# A minibinder interface on an Actinomycetes EthD domain-containing protein

Target sequence, possibly a single domain of the protein: MIRVTFLYPKTAESTFDMDYYTSTHMPMLAATLGNDCHGWGADKITSGPYEAIGWTLVSNAEAWAAATATGKIRADVANYTNVFPAVAIGDVVSSTSGPAERV

Starting minibinder, 81 residues: SSKKEKQLKRMARQMIEQLVPQIVAQPSEEIVKLYLAMLIPEDLKKLIKELKKEIKKEKDPKRKKAMKLILKVAKEKLAKQ

Co-folded model of the target and the binder:
């Protein structure tokens, strides 16, 4: 299982619509992943060089490639932010938040 | 538009700065593919353009090799559309 993390840089001009992100964008990504989505989350960053951080748990690299292949997810970014996220991708080694993935 | 072009340039340069050190540390086409997975043709064209410029300037052989690997994968992805 992999975690794809999106880090949205904070700048003097940056904007981020958290309501759209959590109500429309991330649910669309989760629906596109279908059974390969094992959870997602979003943080409004109150301290640090980011406006927001979002993440999704994905079955594997192939599922991620398939979900992003149409460009639909990329095309929606402008609807909630004027910055492009940095991306961090990792293998999940350990987690203590097992019950959260059922929500 | 000029605003869209500036945004694409910033995105491409941000990706180079973020991804190059990671590929220097662990050269992997699979890691590059994951980072580029979200990109559409317009993004890839801009990334390729900026990578070519940076490769010409780059003096560190390890960083240059990493940039060339990213360039290779970006071109391959663009060709598959």
């Amino acid at each position: 299982m992999i975690r794809v993390t999106f880090l949205y840089p904070k700048t003097a001009e940056s904007t981020f619509d958290m309501d759209y992100y959590t109500s429309t964008h991330m649910p669309m990504l989760a629906a596109t992943l279908g059974n390969d989505c094992h959870g997602w989350g979003a943080d409004k960053i109150t301290s640090g060089p980011y406006e927001a951080i979002g993440w999704t748990l994905v079955s594997n690299a192939e599922a991620w490639a398939a979900a992003t292949a149409t460009g639909k997810i990329r095309a929606d970014v402008a609807n909630y932010t004027n910055v492009f996220p940095a991306v961090a991708i990792g293998d999940v080694v350990s987690s203590t938040s097992g019950p959260a993935e059922r929500v | 538009s000029s605003k869209k072009e500036k945004q694409l340039k910033r995105m491409a340069r941000q990706m180079i700065e973020q991804l190059v050190p990671q590929i220097v540390a662990q050269p992997s086409e699979e890691i590059v593919k994951l980072y580029l997975a979200m990109l559409i043709p317009e993004d890839l064209k801009k990334l390729i353009k900026e990578l070519k410029k940076e490769i010409k300037k780059e003096k560190d052989p390890k960083r240059k090799k990493a940039m060339k690997l990213i360039l290779k994968v970006a071109k391959e992805k663009l060709a598959k559309q």

The site spanned a helical region of the target, its strands and nearby loops. From binder helix 1, M11 and Q14 met target F84, and Q18 met target A86. From helix 2, L34 lay against target A61 and I89, Y35 against target V87 and I89, and A37 beside target T68. Binder loop residues M38 and I40, with D43 in helix 3, gathered around target R74.

All structures and effects described here were computed, and none was measured in an experiment. Each variant was made from the parent sequence, meaning the best design at that point, and its mutations were carried forward only where stated.

## Helix 2 and its flanking contacts

The first variant combined Q18E, A37W and I40T. Q18 had rested on target A86, the A37 backbone had hydrogen-bonded to target T68, and I40 had lain against target G71 and R74. Predicted binding was much weaker, and no reliable bound arrangement emerged. Tryptophan may have crowded the target helix, though the added charge or the smaller, more polar loop residue could also have been responsible.

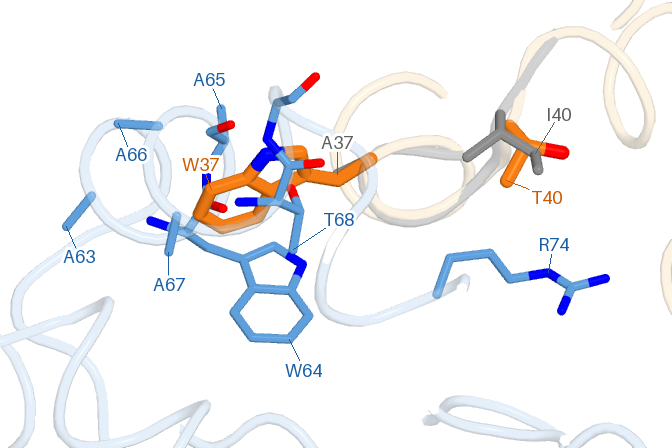
A37W and I40T laid onto the parent's pose near target W64, T68 and R74, with old side chains gray, new ones orange and target residues blue. The close-ups each come from a single predicted structure, whose polar contacts are dashed; the text counts only contacts that most of the models share.

Q14K, L34F and D43T altered a hydrogen bond partner of the target F84 backbone, a leucine against target A61 and I89, and the aspartate paired with target R74. The predicted effect was strongly negative. The binder could not be placed with confidence. Threonine cannot form a salt bridge, which offered one plausible cause among the three changes.

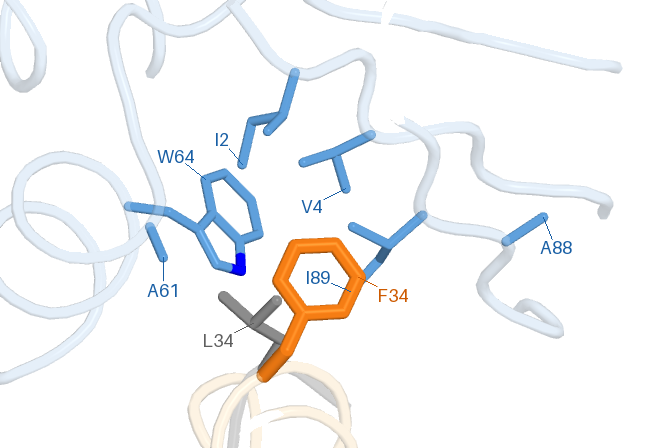
L34F overlaid on the parent's pose, beside target A61, W64 and I89.

A37H put a ring on the residue whose backbone bonded to target T68, while K75E reversed a helix 4 charge with no stable target partner. Predicted affinity was lower, and the binding geometry became uncertain. Its position at the interface made the bulkier histidine the likelier cause.

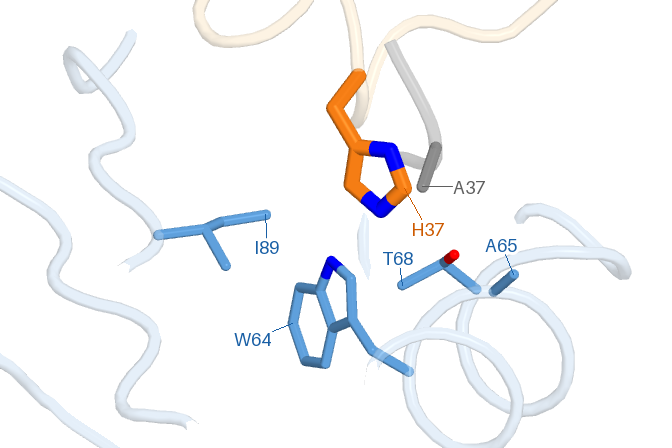
A37H near target W64, A65 and T68.

## The binder loop and the surroundings of target R74

M15V and M38I replaced two methionines with β-branched residues. M15, in helix 1, had only grazed target F84, whereas M38 had reached target F6, T68 and R74. The pair was predicted to strengthen binding, and both mutations entered the parent sequence. V15 remained marginal, while I38 settled against target I73 and R74. Binder Q14 also gained packing with target F84, and Y35 lost touch with target I89. The less flexible isoleucine may have fitted this largely nonpolar patch better, but its effect was not separated from that of V15.

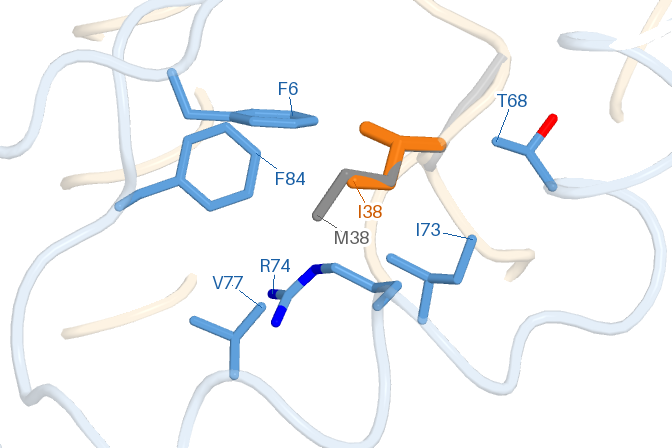
M38I among target F6, T68, I73 and R74.

A37Y and D43W introduced aromatic residues at the backbone link to target T68 and the salt bridge to target R74. Predicted affinity was far lower. No dependable complex was obtained, perhaps because the variant added bulk at two contact points while removing the charge that complemented the arginine.

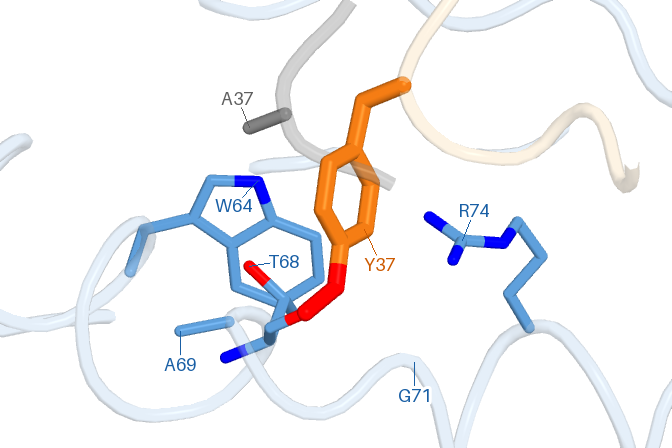
A37Y with target W64, T68 and R74.

Next came A37L, beside target T68, with two loop mutations: L39I, where leucine had touched target F84, and I40N, where isoleucine had covered target G71 and R74. Together they were predicted to be very harmful, leaving the binder without a well-defined position. Asparagine would be a poor nonpolar cover, and the other two changes may have disturbed the passage from helix to loop.

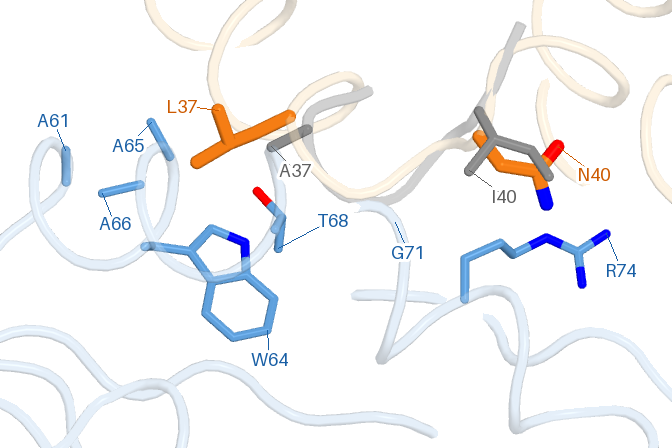
A37L and I40N superimposed on the parent's pose, near target T68, G71 and R74.

Y35L removed the ring that lay on target V87, and I40D and D43Q moved a negative charge from the salt bridge with target R74 to the loop position against target G71 and R74. Predicted binding was far weaker, with no trustworthy geometry to inspect. An acid nearby apparently could not make up for the combined loss of the original charge pair and packing.

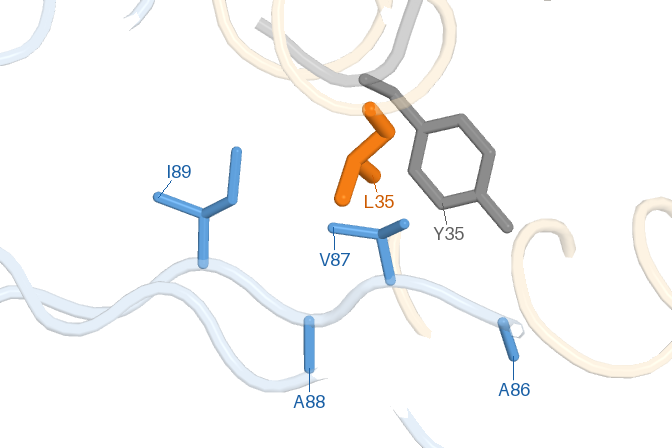
Y35L beside target A86, V87 and I89.

R10A, A37M and I38V changed a helix 1 arginine that brushed target N82, the alanine bonded to target T68, and the isoleucine against target I73 and R74. The predicted effect was negative. M37 kept the backbone bond and spread over target W64, A65 and T68, but V38 reached only target T68, and binder L34 left target A61. The new methionine contacts seemingly did not repay the packing lost on either side.

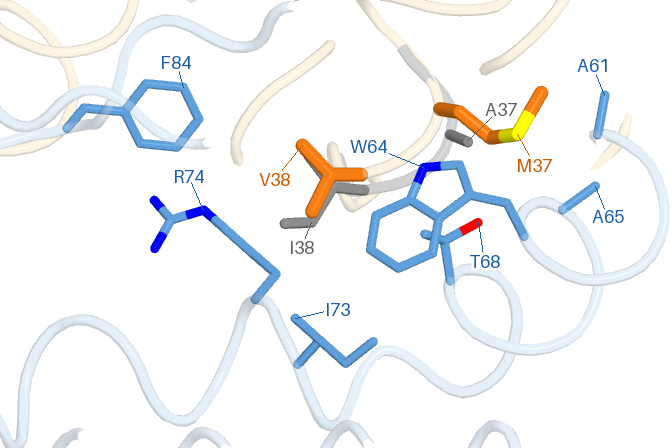
I38V and A37M among target W64, A65, T68, I73 and R74.

## Helix 1, the loop and the region of target F84

Q7K in helix 1 and K80A in helix 4 affected residues with no persistent target contact. Predicted affinity was higher, and both were carried forward. Neither new residue engaged the target, although binder Q14 exchanged its packing on target F84 for a hydrogen bond to the target P85 backbone. Any benefit was presumably indirect, and the contacts did not reveal which mutation supplied it.

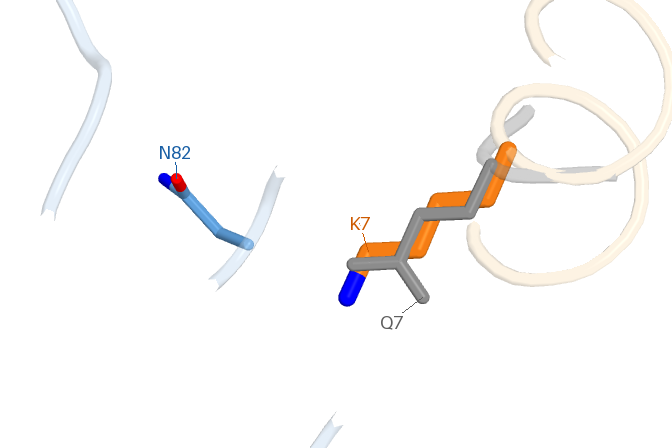
Q7K with target N82.

Q18N shortened the side chain on target A86, L34P replaced the leucine against target A61 and I89, and D43H replaced the acidic partner of target R74. This variant was predicted to weaken binding greatly, and its placement was unreliable. Proline lacks the backbone NH used in helical hydrogen bonding, so it may have distorted helix 2 in addition to the loss of the salt bridge.

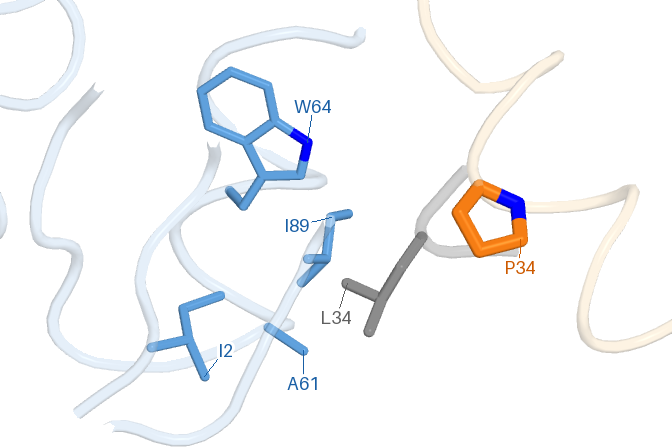
L34P near target I2, A61, W64 and I89.

I38M and A80K restored two starting residues and came with I40L. I38 had touched target F6, I73 and R74, I40 had touched target G71 and R74, and A80 had no regular partner. The predicted effect was large and negative. M38 met target T68 and R74 but left F6 and I73, while L40 kept the same neighbors. Binder V15 gained contact with target F84, and Q14 lost its bond to target P85. Poorer nonpolar packing at position 38 was a plausible cause.

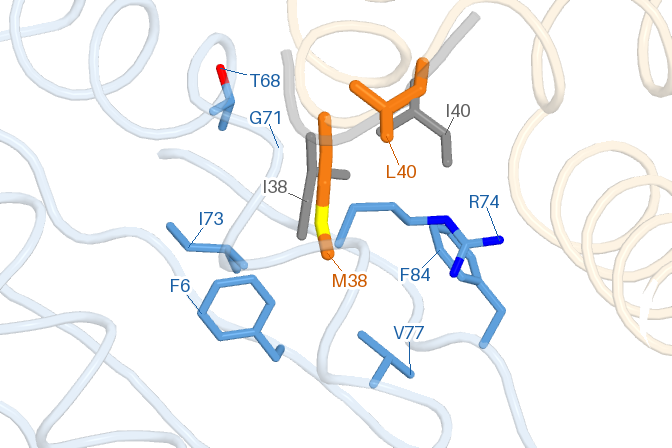
I38M and I40L beside target F6, G71, I73 and R74.

I38M appeared again with R10K and V15M. Whereas I38 had lain against target F6, I73 and R74, V15 had only skimmed target F84, and R10 had made no lasting contact. Predicted binding was much weaker. This time M38 kept those partners and added target W64 and T68, M15 rested on target F84, and K10 stayed free. However, binder L39 lost target F84, and Q14 again lost target P85. A wider reach was evidently not enough, and the methionines may have unsettled their neighbors.

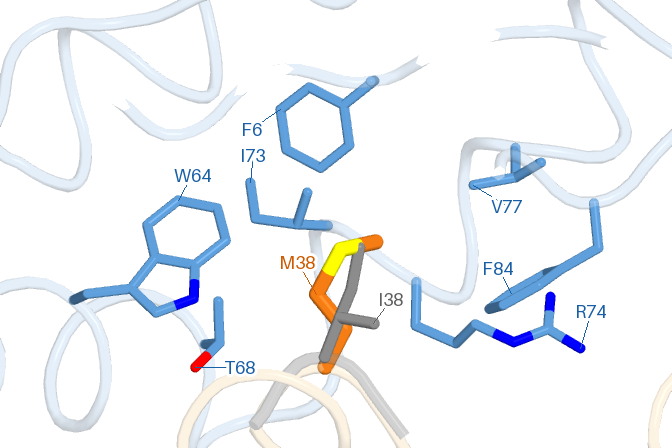
I38M surrounded by target F6, W64, T68, I73 and R74.

M11L changed a helix 1 residue lying on target F84, and D43Q neutralized the partner of target R74. Predicted affinity was much lower, and no convincing complex formed in the model. Every variant lacking D43 fared similarly, suggesting that the salt bridge mattered, though D43 was never changed alone.

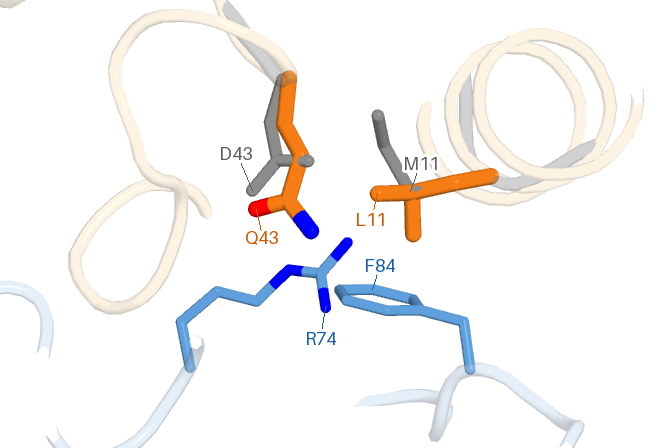
M11L and D43Q placed on the parent's pose, with target R74 and F84.

Q14I removed the amide that hydrogen-bonded to the backbone of target F84 and P85, and A37G removed the methyl group beside target T68. The combination was predicted to be harmful. I14 leaned on target A86 and G37 kept its backbone bond, but binder I40 lost target G71. Nonpolar contact probably substituted poorly for the hydrogen bonds, and glycine may have loosened the end of helix 2.

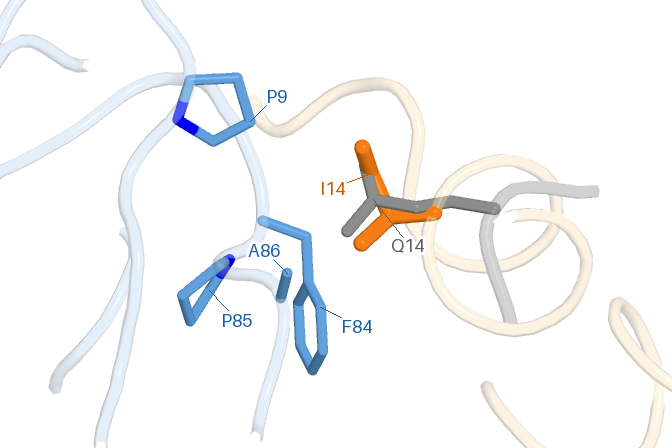
Q14I near target P9, F84, P85 and A86.

## The target strand around V87 and the binder's outer surface

Q18N, at the contact with target A86, was combined with K33A and L36I, at helix 2 positions with no consistent target contact. Predicted binding was stronger, and all three joined the parent sequence. N18 only brushed target A86, and A33 and I36 stayed off the interface, so their contacts did not explain the gain. The result did suggest that L34P or D43H had been the problem in the earlier variant carrying Q18N.

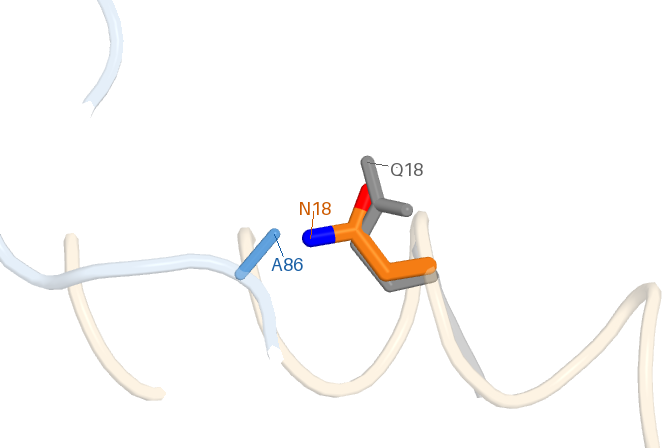
Q18N next to target A86.

R10Q changed a residue without a steady partner, and Y35W enlarged the aromatic residue that lay on target V87 and hydrogen-bonded to its backbone. Predicted affinity was lower. Q10 remained unengaged, and W35 kept both interactions while adding target A86. Binder L34, however, lost the packing and backbone hydrogen bond it had by then made with target W64. The larger ring may have nudged helix 2 out of position.

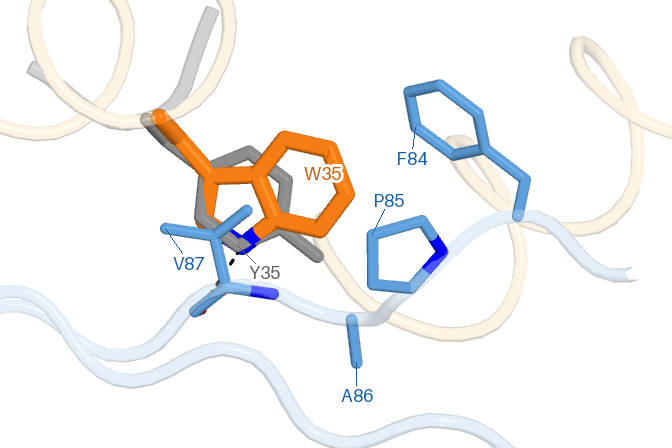
Y35W along target F84, P85, A86 and V87.

K65E and K75E reversed two charges on binder helix 4, both clear of the interface. The predicted effect was essentially neutral, and the parent sequence was retained. Neither glutamate engaged the target. This tolerance supported A37H as the likelier cause of the earlier loss with K75E.

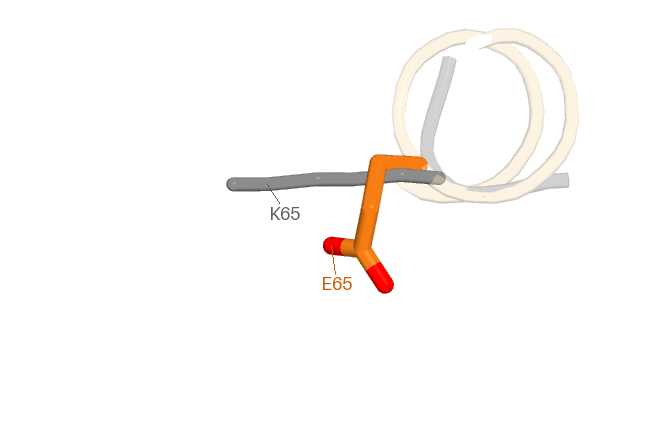
Binder mutation K65E, with no target residue close enough to be drawn.

K46M in binder helix 3 and E76K in helix 4 also changed residues without stable target partners. They were predicted to be harmless but offered no clear gain and were not kept. Both new side chains stayed away from the target, which probably explained the lack of effect.

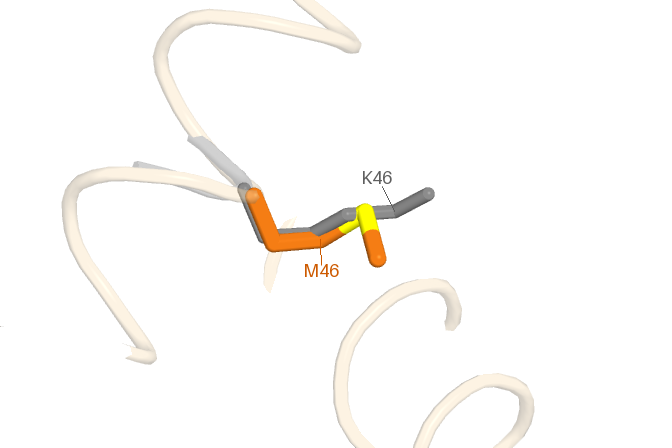
Binder mutation K46M, with no target residue within drawing range.

L34F, Y35V and I38Q altered three nearby packing residues. L34 had touched target A61, W64 and I89, Y35 had held target V87, and I38 had met target F6, I73 and R74. The predicted effect was strongly negative, and the bound arrangement could not be established. Valine has neither tyrosine's reach nor its hydroxyl, glutamine brought polarity to a nonpolar patch, and phenylalanine may have been too large. Any of these could have contributed.

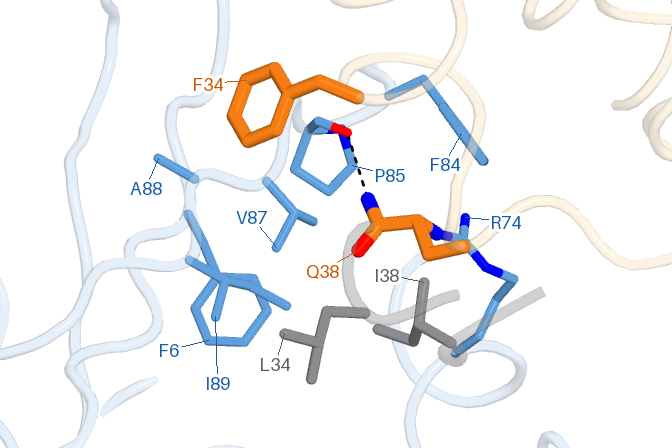
I38Q and L34F with target F6, R74, V87 and I89.

## The whole interface

The best design was the parent sequence carrying Q7K, M15V, Q18N, K33A, L36I, M38I and K80A. Its predicted binding was far stronger than that of the starting design, and its interface was modelled with confidence.

Final sequence: SSKKEKKLKRMARQVIENLVPQIVAQPSEEIVALYIAILIPEDLKKLIKELKKEIKKEKDPKRKKAMKLILKVAKEKLAAQ

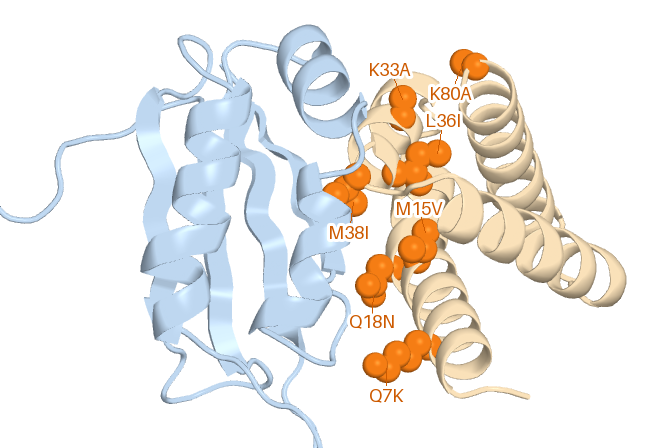
The final complex, with the target pale blue, the binder pale orange and side chains that differ from the start shown as orange spheres.

Because mutations always came in groups, the preferences at single positions are inferences. The predictions favored a nonpolar center of medium-sized binder side chains: L34 against target A61, W64 and I89, I38 against target F6, I73 and R74, I40 over target G71 and R74, and M11 and L39 on target F84. Around it they favored specific polar links: the Q14 amide to the target F84 backbone, Y35 to the target V87 backbone, and acidic D43 to target R74. Alanine was preferred at position 37, whose backbone bonded to target T68.

The predictions disfavored variants that removed the D43 charge, put a larger residue or glycine at 37, placed methionine, valine or glutamine at 38, or made 40 polar. The same held for those with isoleucine at 14, phenylalanine or proline at 34, or an aliphatic residue or tryptophan at 35. Charge changes away from the site could be tolerated, while extra contacts from a larger side chain did not help when neighboring residues lost theirs.